The target is a MarR family transcriptional regulator.

Target sequence: MASSSTSAPTPADEDHRLIKDMVVRTLLLDVLERDIQTLDTLLLKMPEVYVLSLTRIQNEVLKEMLRLRKQMRTRGVKVLEETRGKDGIETVYLCRGYMQRFYMLWTFARNEVKKELSRHLQMDLTQT

Starting binder sequence: MVEIDDEELFELLSEALNVKDLRQAMLPFFRELSFGNAESKEEAIAIFRKFLRQVEDYRRKNGSSEDVEKAIEITKRMIEKLQ

Predicted structure:
Amino acid sequence: MASSSTSAPTPADEDHRLIKDMVVRTLLLDVLERDIQTLDTLLLKMPEVYVLSLTRIQNEVLKEMLRLRKQMRTRGVKVLEETRGKDGIETVYLCRGYMQRFYMLWTFARNEVKKELSRHLQMDLTQT
Amino acid sequence: MVEIDDEELFELLSEALNVKDLRQAMLPFFRELSFGNAESKEEAIAIFRKFLRQVEDYRRKNGSSEDVEKAIEITKRMIEKLQ
Repeated sequence: MASSSTSAPTPADEDHRLIKDMVVRTLLLDVLERDIQTLDTLLLKMPEVYVLSLTRIQNEVLKEMLRLRKQMRTRGVKVLEETRGKDGIETVYLCRGYMQRFYMLWTFARNEVKKELSRHLQMDLTQT
Repeated sequence: MVEIDDEELFELLSEALNVKDLRQAMLPFFRELSFGNAESKEEAIAIFRKFLRQVEDYRRKNGSSEDVEKAIEITKRMIEKLQ
């Protein structure tokens, strides 16, 4: 029988998941804000309905991020720095005093953000 | 580690989301609080005071509203709790 991380998450796996979840939601907030600003520049017939809908998703995402922030505090995880480069995003964090790095390619991050936005919109983008 | 009441923080952020220009100020404010810049009470208070100035500037330029007054009230209350 092989022992593997797939049978139970390690503490380091959980810290990594918290950072990933936080970064994806930070990016989603940015995407929503940019889209809301764009909607404000258009001559739409009912712009307030669209802006309200996206703003309510921002509110839900903030609630999730506050819960994640609490979990990070409990586990001694703290983000030190975020760097957005040409090919991806890097987050440097402390995990109980030890410095760690998290990295996502933009192509992967885009898919993660899309999945989270779809969940908030109650859409299943995996349907065929 | 500075303790901030998550329910009060959420209430503040929700009020800011309802006001167009405050929504834009809210995202950097929340990012500063979330990314470890508030290691001490003094650092946290500075972040909240910066946001308070932005809300008060908004009120001066655009007038008052229930959401604006609540955002000011909650921010001031959270500053007092940190002191």

Every structure and every change in binding here is a prediction, not a measurement.

## Variant 1

Do D to Q at position 6 and L to Y at position 27 strengthen binding?

No, predicted binding gets weaker, so the starting design stays. Binder Y27 adds hydrogen bonds to target L29 and D30, but neutral Q6 loses the salt bridges to target R69 and R73. That loss may outweigh the gain.

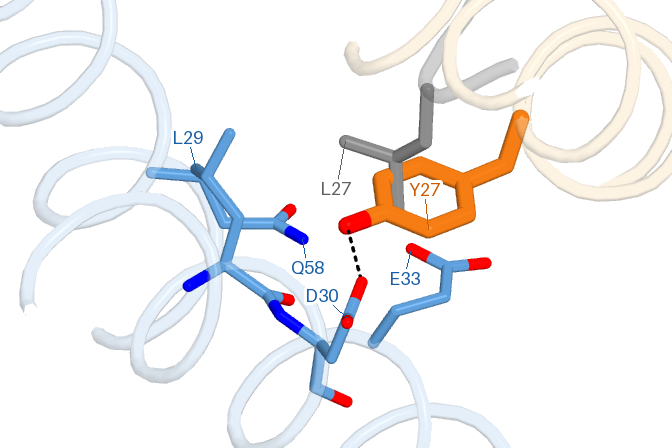
L to Y at position 27, with the old side chain gray, the new one orange and target L29, D30 and E33 blue. In every panel, a dashed line is a polar contact in that particular model; only those that persist from model to model count as bonds in the text.

## Variant 2

Do D to V at position 6 and F to Y at position 30 make a stronger or weaker binder?

Far weaker, by prediction, with no reliable placement on the target. Valine cannot keep binder D6's salt bridges, and tyrosine adds a hydroxyl to a ring that lay against nonpolar target L62, M65 and L66. Either could be responsible.

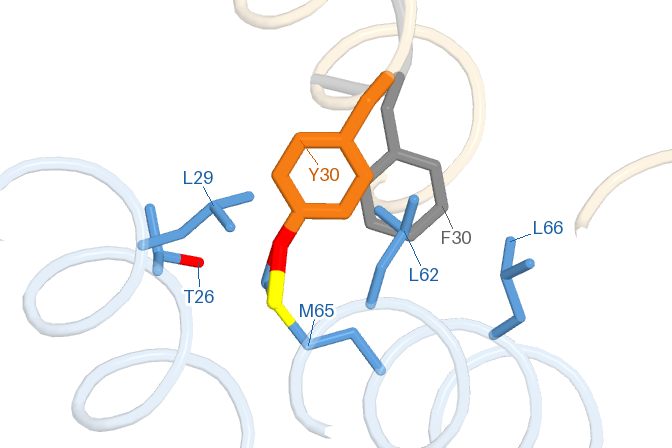
F to Y at position 30, with target L62, M65 and L66.

## Variant 3

How does binding respond to E to D at position 39 and D to S at position 67?

Predicted binding improves, and both mutations carry forward. The shorter binder D39 keeps the salt bridge to target K78 but no longer lies against it. Binder position 67 has no lasting contact before or after, so the contacts leave the gain unexplained.

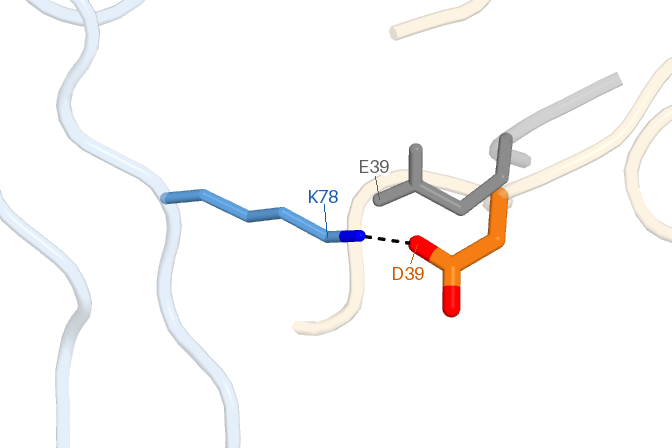
E to D at position 39, with target K78.

## Variant 4

Is binding strengthened by D to E at position 6, Q to M at 24, L to Y at 27 and S to E at 34?

No, modelled binding weakens. Binder E6 keeps its charge yet trades salt bridges with target R69 and R73 for packing against K70, suggesting that length matters too. Binder Y27 only grazes target L29, where leucine rested against L29 and E33.

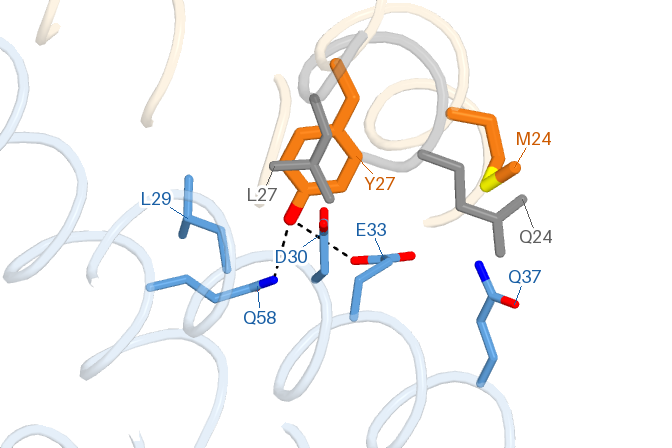
L to Y at position 27 and Q to M at 24, with target L29, E33 and Q37.

## Variant 5

With F to L at position 10, F to Y at 30, R to T at 31 and F to Y at 35, is the binder stronger or weaker than the best design so far?

Weaker, as computed. Binder T31 loses the salt bridge to target D30, while L10 gives up target N59 and Y30 gives up target L62. Binder Y35 gains a hydrogen bond to target E82 but leaves M22 and T26. The new contacts apparently cannot cover these losses.

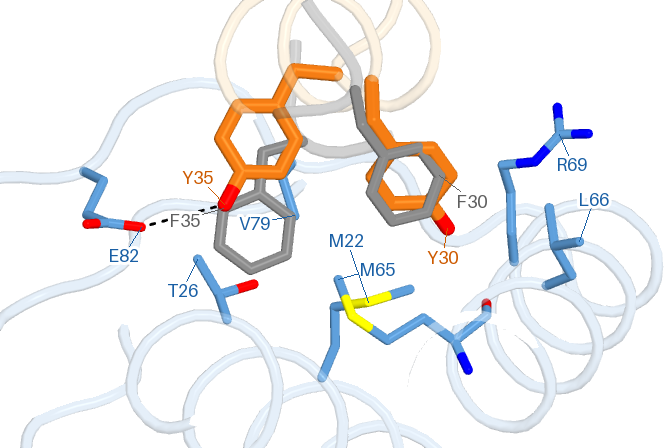
F to Y at positions 30 and 35, with target M65, L66, V79 and E82.

## Variant 6

What do M to L at position 26 and D to E at position 39 do to binding?

They greatly impair predicted binding. Branched binder L26 only brushes target L62, which methionine packed against, and binder E39 touches target K78 without a salt bridge. Glutamate made that bridge in the starting design, so its length alone is an unlikely explanation.

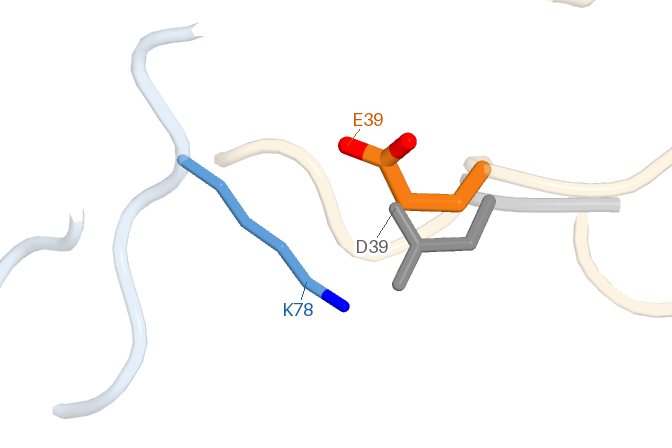
D to E at position 39 near target K78, with the old binder laid onto the new pose.

## Variant 7

Do I to Y at position 4, L to V at 27 and L to E at 33 strengthen binding?

No, binding is predicted to be much weaker. The shorter binder V27 loses leucine's packing against target L29 and E33, and binder R23 loses its salt bridge to that same glutamate. Binder positions 4 and 33 also give up faint contact with target R69.

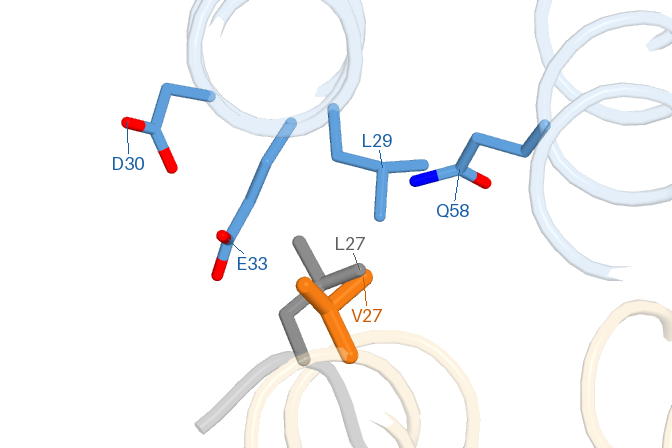
L to V at position 27, with target L29, E33 and Q58.

## Variant 8

Is the variant with L to D at position 27 and N to S at position 37 stronger or weaker?

Much weaker, in the prediction. Binder D27 replaces packing against target L29 and E33 with a negative charge near target D30, which probably repels it. Binder S37 also loses asparagine's light contacts around target K78.

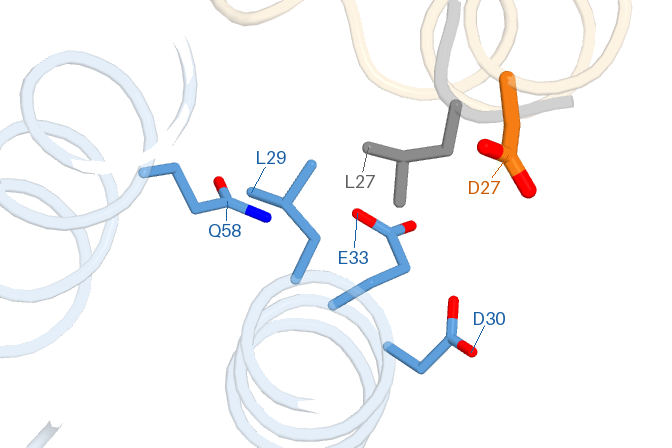
L to D at position 27, with target L29, D30 and E33.

## Variant 9

How does binding fare with S to Q at position 14, L to H at 17, K to N at 20 and D to W at 39?

Computed binding is impaired. Binder Q14 keeps the hydrogen bond to target N59, and H17 gains one to target Q58 while leaving L62. Binder N20 bonds to target Q37, but the salt bridges from positions 20 and 39 to target D40 and K78 disappear, perhaps a poor exchange.

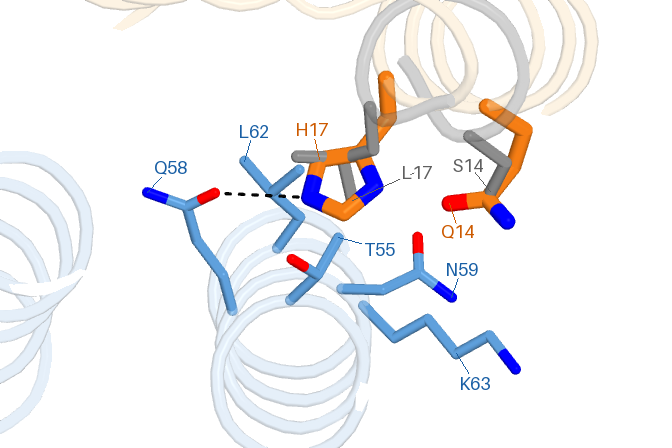
L to H at position 17 and S to Q at 14, with target Q58, N59 and L62.

## Variant 10

Does binding strengthen with D to W at position 6, Q to W at 24, L to N at 27 and R to Y at 31?

No, it is expected to weaken sharply, and no dependable bound structure emerges. The mutations remove the charges that paired with target R69, R73 and D30, along with the leucine against target L29. Their separate costs are unknown.

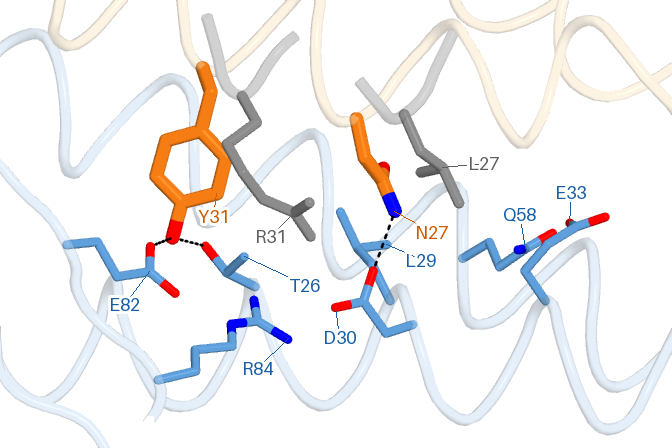
R to Y at position 31 and L to N at 27, with target L29, D30 and E33.

## Variant 11

Do L to F at position 17, F to A at 30, F to M at 35 and G to V at 36 give a stronger or weaker binder?

Far weaker, as modelled. Binder A30 no longer reaches target L62, M65 and L66, probably leaving that hydrophobic patch poorly covered. The other mutations may contribute: F17 loses target N59, M35 loses target T26, and V36 has no lasting contact.

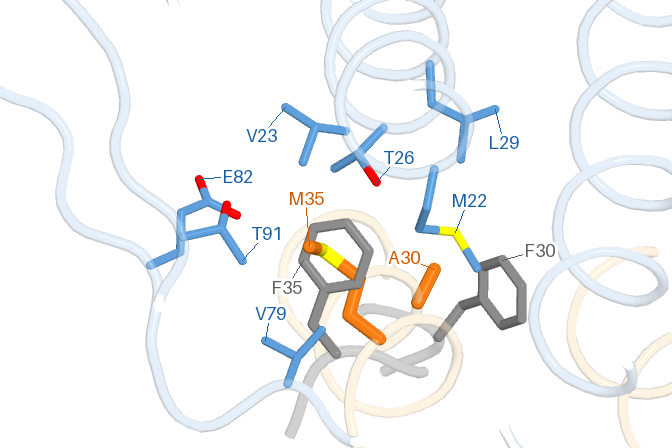
F to M at position 35 and F to A at 30, with target M22, T26 and V79.

## Variant 12

What happens to binding with E to S at position 3, L to D at 13 and L to Y at 27?

Predicted binding is severely impaired, and the binder's placement is uncertain. Binder L13 sat against target L62, where burying an aspartate would likely be costly. Binder L27 is also replaced, however, so the cause is not isolated.

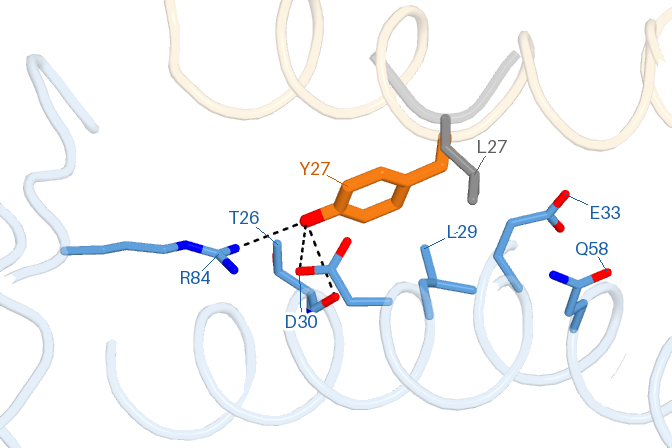
L to Y at position 27, with target L29, D30 and E33.

## Variant 13

Do L to R at position 9, L to Y at 27, F to Y at 35 and N to D at 37 strengthen binding?

No, computed binding falls steeply, with no trustworthy arrangement of the complex. Binder L9, L27 and F35 lay against target L66, L29 and V79, respectively. Larger, more polar replacements may suit those nonpolar partners poorly.

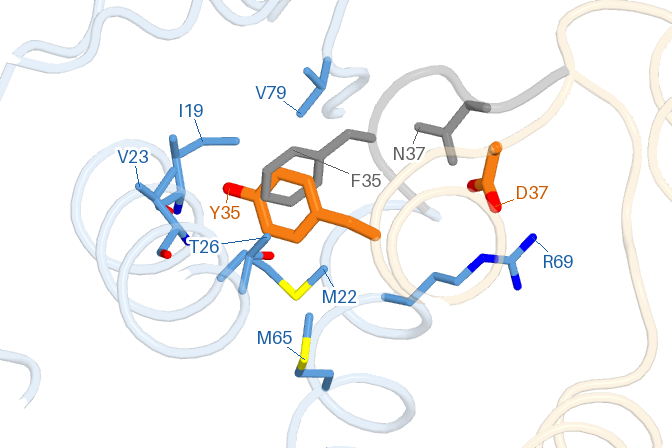
F to Y at position 35 and N to D at 37, laid onto the earlier design's pose, with target M22, R69 and V79.

## Variant 14

With F to H at position 10, E to K at 11 and P to I at 28, is the binder stronger or weaker than the best design so far?

Stronger, by prediction, and all three mutations are kept. Binder H10 preserves the ring's packing against target K63 and L66 and adds a hydrogen bond to N59. Binder positions 11 and 28 make no lasting contact, though removing proline may steady the second helix. Any of these could contribute.

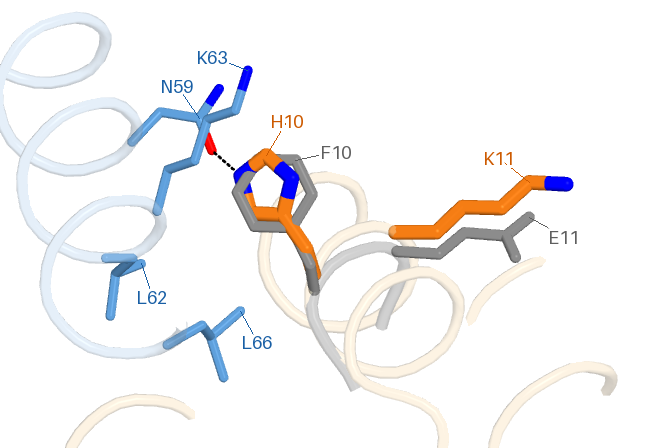
F to H at position 10 and E to K at 11, with target N59, K63 and L66.

## Variant 15

How does binding respond to D to G at position 21, M to A at 26, S to G at 64 and T to A at 75?

Modelled binding improves, making this the best design so far. Binder A26 gives up target L62, and the other mutated sites have no lasting contact. Binder H10 now reaches target L62 and bonds to the backbone of N59, while binder R23 gains target I36 and binder L17 loses target Q58 and N59. The interface may settle differently, but the cause is unclear.

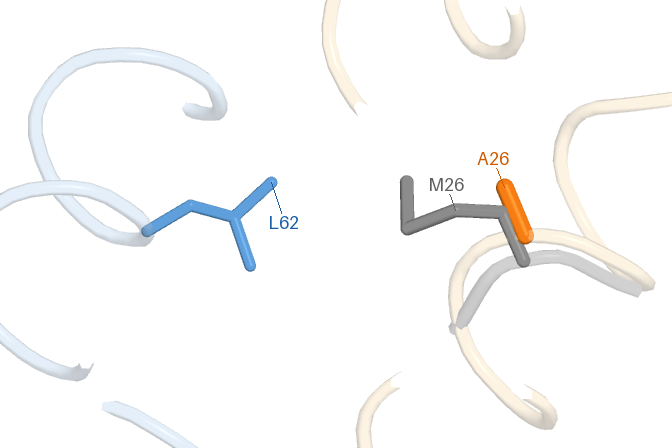
M to A at position 26, with target L62.

## Variant 16

Is binding strengthened by D to I at position 6, K to R at 20 and F to A at 35?

No, predicted binding gets much weaker. Binder R20 gains a salt bridge to target D40, but I6 loses the one to target R69. Binder A35 only skims target V79, where phenylalanine covered M22 and V79. The losses appear to dominate.

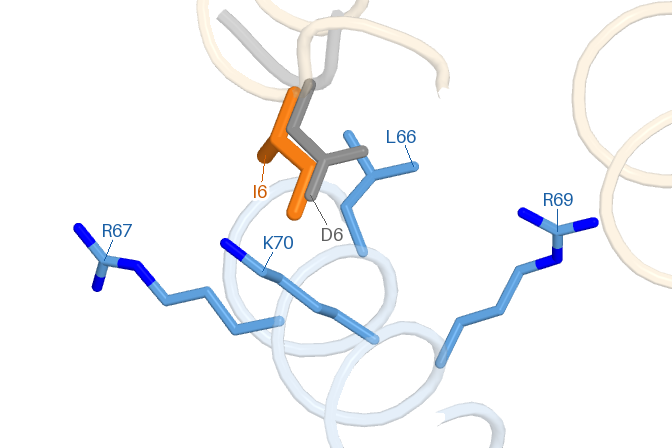
D to I at position 6, with target L66, R69 and K70.

## Variant 17

Do H to Q at position 10 and K to P at position 20 make the binder stronger or weaker?

Far weaker, as computed. Binder Q10 still meets target K63 and L66 but loses L62 and the hydrogen bond to N59's backbone. Binder P20 drops a faint contact with target D40 and, lacking a backbone NH, may disturb its helix.

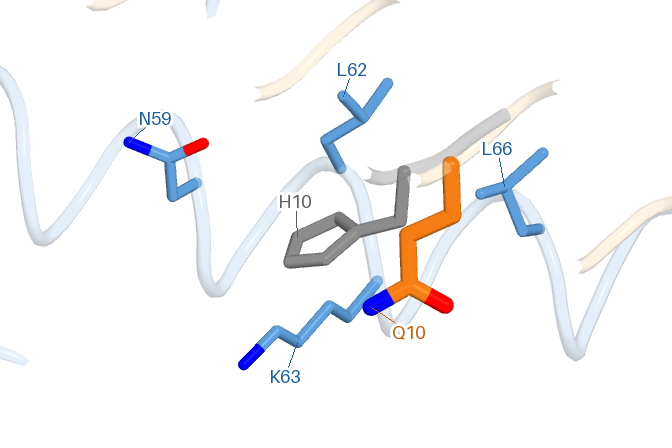
H to Q at position 10, with target N59, L62, K63 and L66.

## Variant 18

What do G to P at position 21, F to M at 30 and F to I at 35 do to binding?

They impair predicted binding. Binder M30 still meets target L62, M65 and L66, while I35 keeps target V79 but loses M22. Aromatic rings may fill these sites better, though binder P21 could also alter the backbone without touching the target.

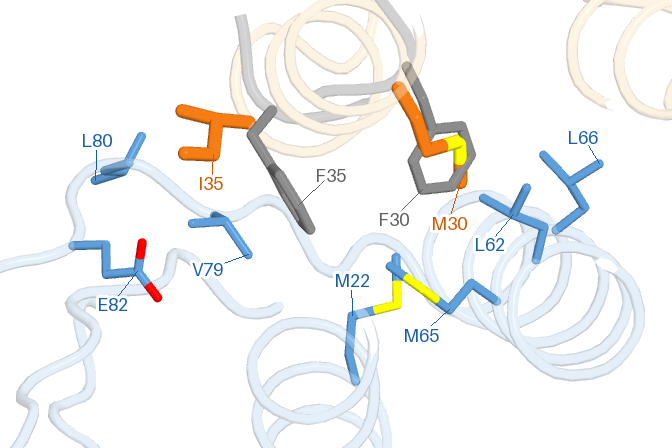
F to M at position 30 and F to I at 35, with target M22, L62, M65 and V79.

## Variant 19

Do L to Y at position 9, H to N at 10, R to W at 23 and Q to E at 24 strengthen binding?

No, binding is expected to be far weaker, and the binder cannot be placed reliably. Tryptophan cannot reproduce binder R23's salt bridge to target E33, and E24 adds negative charge near that glutamate. The mutations at 9 and 10 may also upset packing against target L66.

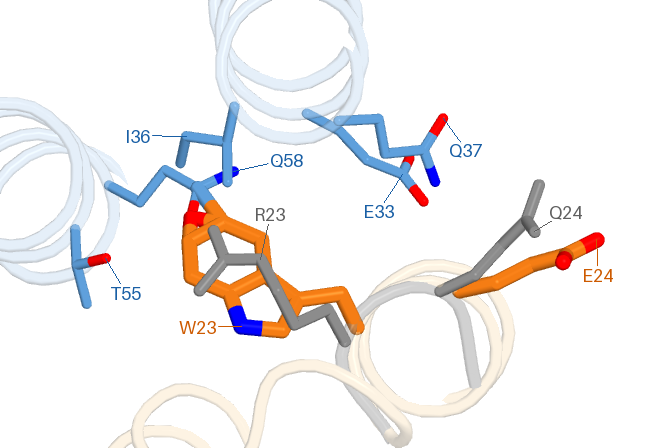
R to W at position 23 and Q to E at 24, with target E33, T55 and Q58.

## What this target wants

The best design overall is variant 15, predicted to bind far better than the start, with a confidently modelled interface. It combines the mutations of variants 3, 14 and 15.

Final sequence: MVEIDDEELHKLLSEALNVKGLRQAALIFFRELSFGNADSKEEAIAIFRKFLRQVEDYRRKNGGSESVEKAIEIAKRMIEKLQ

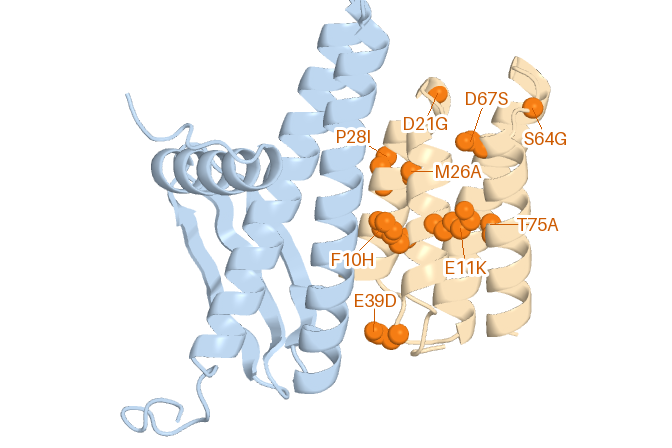
The final complex, with the target pale blue, the binder pale orange and side chains that differ from the start as orange spheres.

Every variant changes several residues, so preferences at single positions are inferences. The predictions favor hydrophobic cover for target L62, M65 and L66, supplied by binder L9, L13 and F30, with binder F35 against target M22 and V79. They also favor leucine at binder position 27 and histidine at 10, which both packs and joins binder S14 in hydrogen bonding to target N59.

Around this core, they favor complementary charges: binder D6 with target R69, binder R23 with target E33, binder R31 with target D30, and binder D39 with target K78. Binder position 26 can be as small as alanine, at least alongside its companion mutations.

The predictions argue against removing those charge pairs, shrinking or adding hydroxyls to the rings at binder positions 30 and 35, and putting charges at 9, 13 or 27. New hydrogen bonds look most useful when the existing packing and salt bridges survive.